An arginine set between two glutamates on a helix marks the site studied here. It belongs to a thioredoxin-like fold domain-containing protein from Gammaproteobacteria, and the binder is an antibody Fv. All structures and binding effects come from computer modelling, not from measurement.

Target sequence: MQVQLLVTHTDFCIHNLERELDNVGIQYQIDYIEDNPKQVNAYHIRHSPNIFIQGKLIFRYQPSPAELKILLEKESLYQG

Starting antibody: VH: QVQLQESGAELVRPGASVKLSCKASGYTFTDNAMNWVKQRPGQGLEWIGNIIPLLGIINYNQKFKDKATLTVDKSSNTAYIQLSSPTSEDSAVYYCTRTDDGLNYWGQGTTLTVSA VL: DIQLTQSPALMSASPGEKVTMTCSASSSIHRVYWYQQKPRSSPKPWIYLTSSLASGVPARFSGSGSGTSYSLTISSMEAEDAATYYCQQLNSYPYTFGGGTKLELK

Folding the sequences together gives this model.
């Protein structure tokens, strides 16, 4: 499963999101909005954080732990 | 209260497959990855792999891919490690450990001794 | 695989001395985790997310670092701090450990 966190350098809440993903066991990549203008323009990114799962933009905000787990499980089934 | 209860010490002959268990309680089993860690006497810690119970995904350290088989039984909240064709290099303490801000909850460890 | 190199492998300190040990990563990571282990015991969580102390860890411990360079510091050595300390990364699989720093009371 491919997970990308697209965030600002100043998003101090990213540590909580990282902890939730680590606890579940999900690998993820952190990319910065400031460094990715093409992706920002293509997806009309205006806020932080943004979570892409398997290349799809799933959250434009910080999800709750429950929301994240439900979506991870759902996206895993699509890959299977 | 989170508890990880590992199976008892094992003495096995070379080549005789062995399966160690780790029963979890005190939390929702699918919330966290379960890891296995090896430590030989007087040596450091080696991460063997983990199971992601939420997704049914198993991740192996490549070093252990042909040695260890990780499984889980969700109905009993129990994780297992099976070691194939054990040798003296497999004599070690095996820990199960739950990810929660690092490897935050550890079982007591199971000592495996592979006889010469 | 991300290699973690801990330095020194072995060190001694007298009571009251400042102790610093390091954990270097072969490529950039976002944070490190530290564990304390005493003989015949399971490793104990000690520092998480680079700088946060685990429950029950004395305030004389601190962690810092970023990128490829991380450290654990004891501001004033106590006899009970003699142990082996391991760092670990959870940035990518395999979740590698450092080789450990054994800290002895001098």
């Amino acid at each position: 499963m491919q997970v990308q966190l697209l965030v600002t350098h100043t998003d101090f809440c990213i540590h909580n999101l990282e902890r939730e993903l680590d606890n579940v066991g999900i690998q993820y990549q952190i990319d910065y909005i400031e460094d990715n203008p093409k992706q920002v323009n293509a997806y009309h990114i205006r806020h932080s954080p943004n979570i892409f799962i398997q290349g799809k933009l799933i959250f434009r905000y910080q999800p709750s732990p429950a929301e994240l787990k439900i979506l991870l499980e759902k996206e895993s089934l699509y890959q299977g | 209260q989170v508890q990880l209860q590992e199976s008892g010490a094992e003495l096995v002959r070379p080549g005789a497959s062995v399966k160690l268990s780790c029963k979890a309680s005190g939390y929702t089993f699918t919330d966290n990855a379960m890891n296995w860690v090896k430590q030989r006497p007087g040596q450091g810690l080696e991460w063997i792999g983990n199971i992601i119970p939420l997704l049914g995904i198993i991740n192996y350290n490549q070093k252990f891919k042909d040695k260890a088989t990780l499984t889980v039984d969700k109905s009993s909240n129990t994780a297992y490690i099976q070691l194939s064709s054990p040798t003296s290099e497999d004599s070690a303490v095996y820990y199960c450990t739950r990810t929660d801000d690092g490897l935050n909850y550890w079982g007591q460890g199971t000592t495996l001794t592979v006889s010469a | 695989d991300i290699q973690l190199t801990q330095s020194p492998a072995l060190m001694s300190a007298s009571p009251g001395e400042k102790v610093t040990m390091t954990c270097s990563a072969s490529s950039s990571i976002h944070r490190v985790y530290w564990y304390q282990q005493k003989p015949r015991s399971s490793p104990k969580p000690w520092i998480y997310l680079t700088s946060s102390l685990a429950s029950g860890v004395p305030a004389r411990f601190s962690g810092s670092g970023s990128g490829t360079s991380y450290s654990l510091t004891i501001s004033s050595m106590e006899a009970e701090d003699a142990a082996t300390y391991y760092c670990q990364q959870l940035n990518s699989y395999p979740y590698t450990f450092g080789g450990g720093t054994k800290l002895e009371l001098k």

H: and L: mark the antibody's heavy and light chains, each numbered sequentially, and residues without a prefix are the target's. Each variant is made from the parent, the best design so far, and compared with it.

## Variant 1: CDR-L3

The starting antibody has no reliable modelled pose. What follows from changing L:Asn91 to Gly and L:Tyr93 to Val?

Prediction: Computed binding goes up, and this variant becomes the parent. A pose emerges in which L:Val93 rests against Gln27 and hydrogen-bonds to it through the backbone, while L:Gly91 only grazes it. Smaller side chains may let the loop approach, though the two effects cannot be separated.

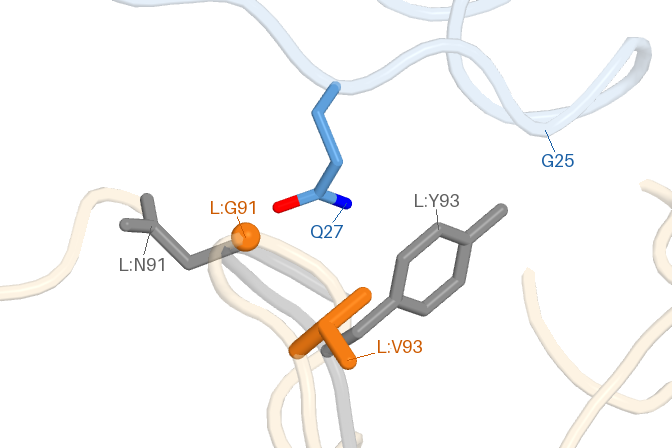
L:Asn91 to Gly and L:Tyr93 to Val near Gly25 and Gln27, with old side chains gray, new ones orange and target residues blue. Only one of the repeated predictions is pictured each time, with dashes for its possible hydrogen bonds; the discussion ignores those that don't recur across predictions.

## Variant 2: CDR-L1 and CDR-L2

What happens with L:Tyr33 to Phe and L:Leu49 to Ile?

Prediction: Computed binding holds level, so the parent stays. Without its hydroxyl, L:Phe33 loses a faint contact with Asp22. L:Leu49 lies against Arg19, whereas Ile just brushes His15. New packing of L:Arg31 on Glu18 may offset these losses.

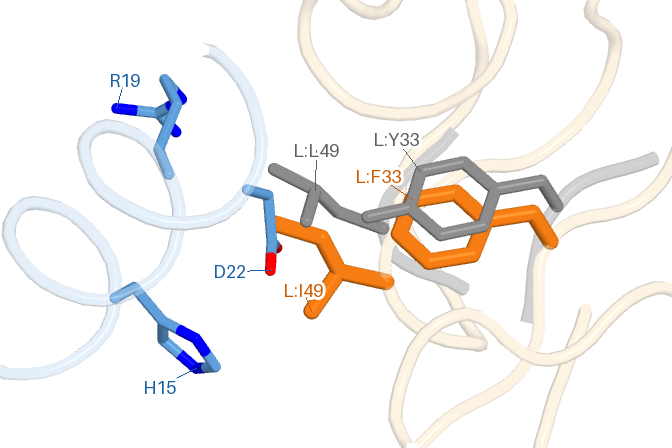
L:Tyr33 to Phe and L:Leu49 to Ile, with His15, Arg19 and Asp22.

## Variant 3: CDR-H1 and CDR-H3

How does the antibody respond to H:Ala33 to Gln with H:Thr99 to Pro?

Prediction: Computed binding rises, and both substitutions are carried forward. H:Gln33 keeps alanine's backbone hydrogen bond to Asn23 and adds one to Val24. Its longer, polar side chain bonds to the backbone of Asp22, and it packs against Val24 and Gly25. H:Pro99 sits against Asn23 as threonine does and may stiffen the loop. Neither substitution is tested alone.

Nearby, H:Asp101 takes over a hydrogen bond to Asn23 from H:Asp100 and comes close to the similarly charged Glu20.

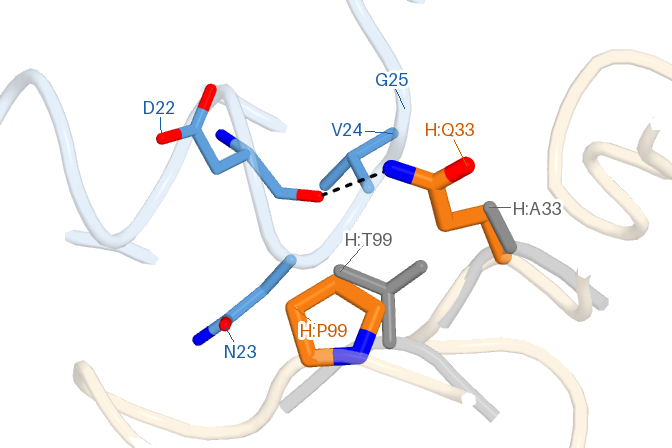
H:Ala33 to Gln and H:Thr99 to Pro beside Asp22, Asn23, Val24 and Gly25.

## Variant 4: CDR-H1 and CDR-H2

What is the effect of H:Asn32 to Tyr plus H:Ile52 to Phe?

Prediction: Computed binding drops sharply, and the pair is discarded. In the parent, H:Asn32 meets Asn23 and H:Ile52 covers Val24 and Gly25, but the variant has no dependable pose. Aromatic rings may crowd this close approach, with either or both responsible.

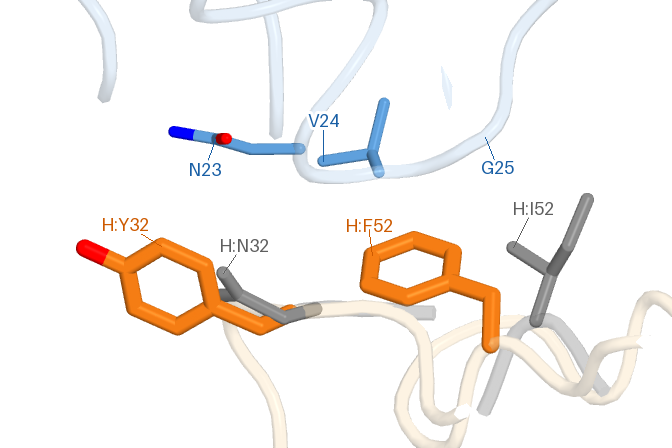
H:Asn32 to Tyr and H:Ile52 to Phe, with Asn23, Val24 and Gly25.

## Variant 5: Heavy position 52

What does H:Ile52 to Val do on its own?

Prediction: Computed binding is essentially unchanged, and isoleucine remains. Valine is one carbon smaller but still covers Val24 and Gly25, while H:Leu55 picks up Ile26. Either branched hydrophobic side chain seems to serve.

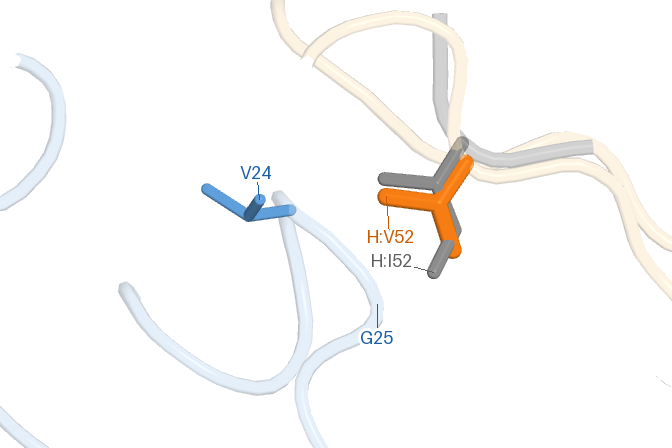
H:Ile52 to Val next to Val24 and Gly25.

## Variant 6: Heavy position 101

How does H:Asp101 to Gln fare?

Prediction: Computed binding goes up greatly, giving a new parent. Aspartate hydrogen-bonds to Asn23 but lies near the negative Glu20. Neutral glutamine gives up that bonding and settles against Arg19. H:Asp100 now forms a salt bridge with Arg19, and L:Arg31 switches its bridge from Asp22 to Glu18. Relief of repulsion and better charge pairing probably both contribute.

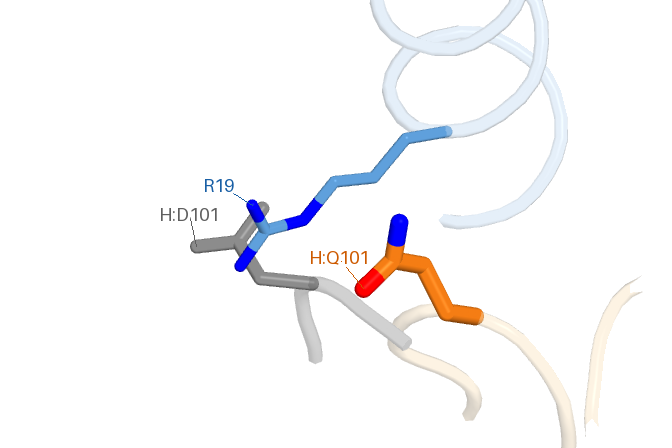
H:Asp101 to Gln beside Arg19, with the old binder laid onto the new pose.

## Variant 7: Heavy position 59

What comes of H:Asn59 to Asp in CDR-H2?

Prediction: There is a steep fall in computed binding, so asparagine stays. H:Asn59 has no lasting contact with the target, yet adding a negative charge leaves the model without a reliable pose. The contacts do not explain this result.

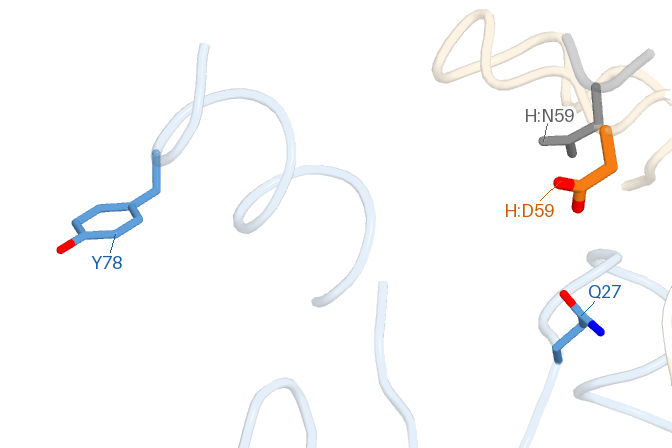
H:Asn59 to Asp, shown with Gln27 and Tyr78.

## Variant 8: Heavy position 99

Where does H:Pro99 to Leu take the design?

Prediction: Computed binding goes down, and proline is retained. In the parent, proline lightly touches Asp22 and Asn23. Leucine presses on Asp22 and its loop neighbours gain hydrogen bonds to Asn23, but H:Asp31 loses its packing on Lys69. The larger side chain may shift how the heavy chain sits.

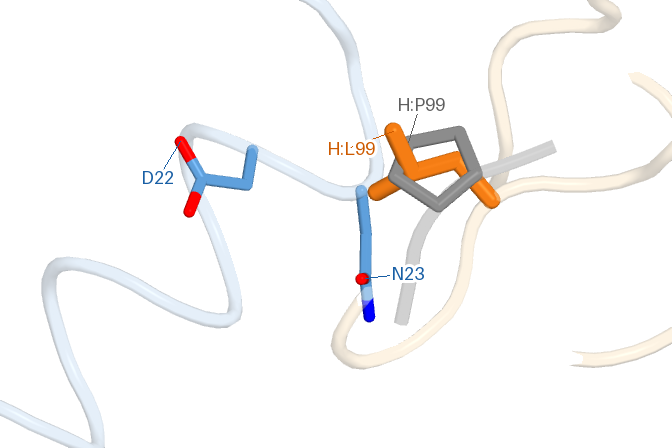
H:Pro99 to Leu near Asp22 and Asn23.

## Variant 9: Light position 30

Does L:His30 to Phe in CDR-L1 make a difference?

Prediction: Computed binding stays about where it is, and the parent is kept. Both rings lie against Ile30 on a target strand, which suggests that a flat surface matters more here than polarity.

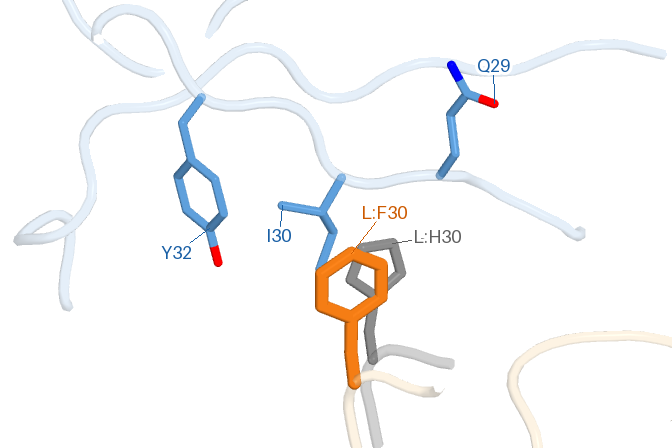
L:His30 to Phe alongside Gln29, Ile30 and Tyr32.

## Variant 10: CDR-H2 and CDR-L1

What results from combining H:Leu55 to Phe with L:Arg31 to Gly?

Prediction: Computed binding falls a long way, and neither substitution is kept. H:Phe55 extends leucine's packing on Leu72 and Glu73 to Met1, Ile26 and Ser76. Glycine, however, cannot keep the salt bridge to Glu18, and L:His30 leaves Ile30. Losing this light-chain anchor is a plausible cause, although the phenylalanine may share the blame.

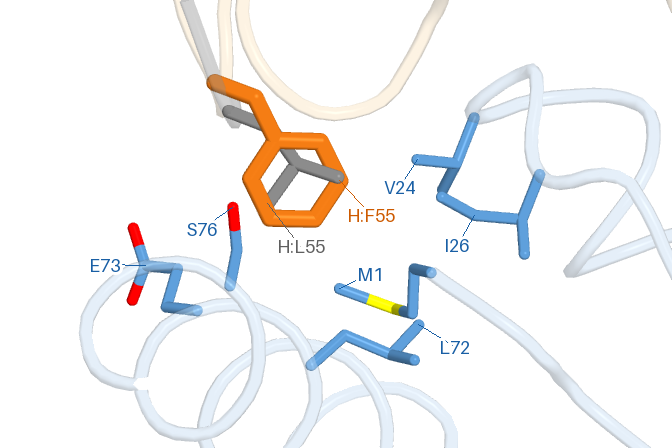
H:Leu55 to Phe among Met1, Val24, Ile26, Leu72, Glu73 and Ser76.

## Variant 11: Heavy position 100

What does reversing a charge with H:Asp100 to Lys do?

Prediction: Down goes computed binding, and aspartate stays. The salt bridge to Arg19 disappears, lysine only skims Arg19 and Asn23, and H:Gln101 also comes away from Arg19. A positive side chain appears to be a poor partner for this arginine.

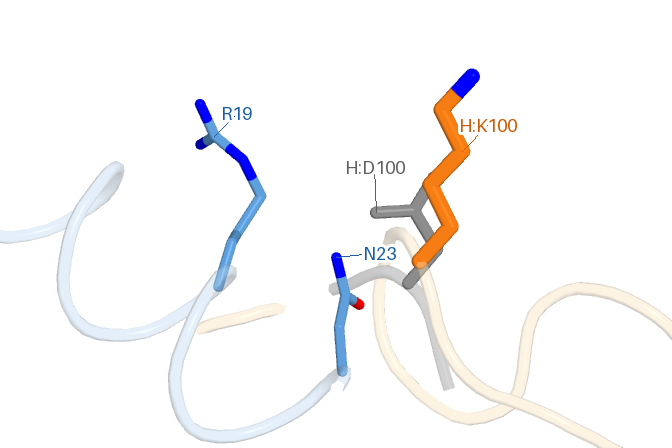
H:Asp100 to Lys near Arg19 and Asn23.

## Variant 12: Heavy position 101

What changes with H:Gln101 to Trp?

Prediction: Computed binding climbs, making this the parent. Glutamine packs only on Arg19, whereas tryptophan also spans His15 and Asn16. Its broad, uncharged ring probably covers more of the helix without reviving the repulsion from Glu20. H:Pro99 sits more firmly against Asp22 and Asn23, though L:Val93 loses its backbone bond to Gln27.

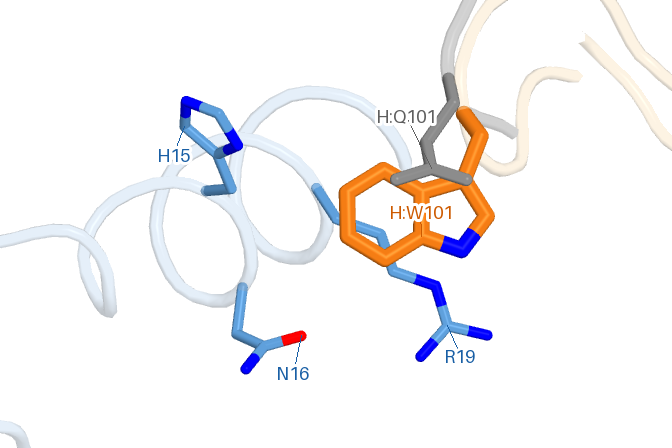
H:Gln101 to Trp with His15, Asn16 and Arg19.

## Variant 13: Heavy position 99

How does the parent take H:Pro99 to Phe?

Prediction: Computed binding goes down heavily, so proline stays. Phenylalanine contacts Asp22 but not Asn23, H:Trp101 lifts off His15 and Asn16, and H:Asp31 no longer packs on Lys69. Together with the leucine result, this suggests that bulk here disturbs contacts elsewhere.

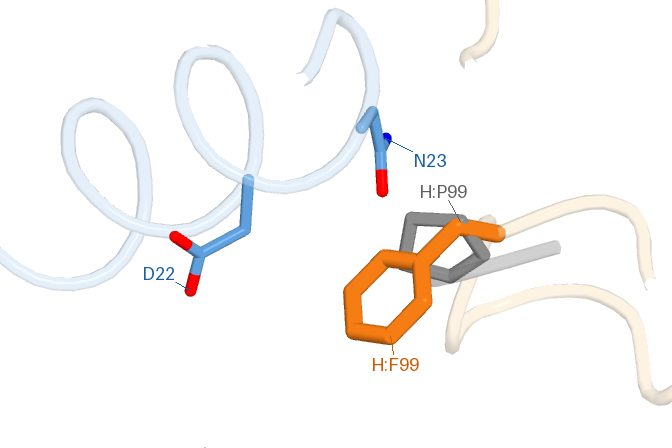
H:Pro99 to Phe beside Asp22 and Asn23.

## Variant 14: Heavy position 33

What follows from H:Gln33 to Tyr?

Prediction: The substitution brings a large drop in computed binding and is set aside. Glutamine bonds to the backbone of Asp22 and Asn23 and lies against Val24 and Gly25, while tyrosine yields no trustworthy pose. A rigid ring probably cannot fit where alanine and flexible glutamine do.

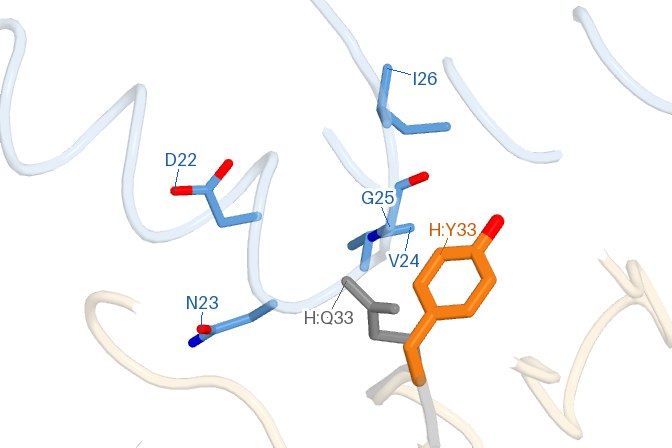
H:Gln33 to Tyr near Asp22 through Ile26, with the variant laid onto the earlier design's pose.

## Variant 15: Heavy position 55

What is the outcome of H:Leu55 to Ser?

Prediction: Computed binding declines, and leucine is kept. Leucine lies across Leu72, Glu73 and Ser76. Serine retains packing only on Leu72, with a backbone hydrogen bond to Ser76. H:Ile52 and H:Leu54 move from Val24 to Leu72, perhaps filling the space left by the small, polar side chain.

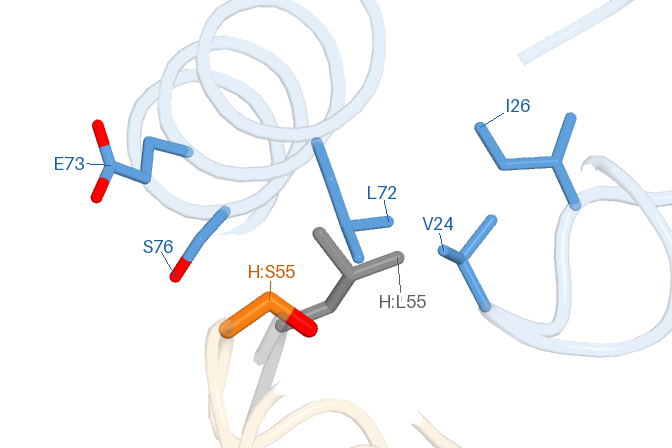
H:Leu55 to Ser among Val24, Ile26, Leu72, Glu73 and Ser76.

## The resulting design

Variant 12 is the best overall, with a confidently modelled interface and computed binding far above the start. It carries H:Gln33, H:Pro99, H:Trp101, L:Gly91 and L:Val93.

Final antibody: VH: QVQLQESGAELVRPGASVKLSCKASGYTFTDNQMNWVKQRPGQGLEWIGNIIPLLGIINYNQKFKDKATLTVDKSSNTAYIQLSSPTSEDSAVYYCTRPDWGLNYWGQGTTLTVSA VL: DIQLTQSPALMSASPGEKVTMTCSASSSIHRVYWYQQKPRSSPKPWIYLTSSLASGVPARFSGSGSGTSYSLTISSMEAEDAATYYCQQLGSVPYTFGGGTKLELK

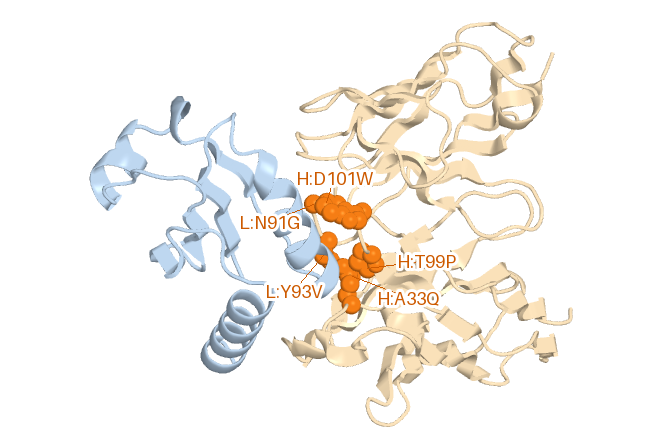
The whole final complex, with the target pale blue, the binder pale orange and side chains that differ from the start as orange spheres.

## What this target wants

Along the helix from His15 to Asn23, the predictions favor a broad, uncharged ring at H:101 and an acid at H:100 to pair with Arg19. They favor compact proline at H:99, and the best design keeps L:Arg31 bridging to Glu18.

Where that helix ends, they favor glutamine at H:33 to bond with the target backbone, and isoleucine or valine at H:52 over Val24 and Gly25. Hydrophobic leucine at H:55 suits the patch around Leu72, while H:Asp31 pairs with Lys69. On the light chain, either histidine or phenylalanine at L:30 serves against Ile30, and the small L:Gly91 and L:Val93 are favored as a pair near Gln27.

The predictions argue against an acid at H:101 or H:59, lysine at H:100, bulky side chains at H:99, tyrosine at H:33 and serine at H:55. They also disfavor two combinations whose parts are not tested separately: aromatic rings at both H:32 and H:52, and phenylalanine at H:55 with glycine at L:31.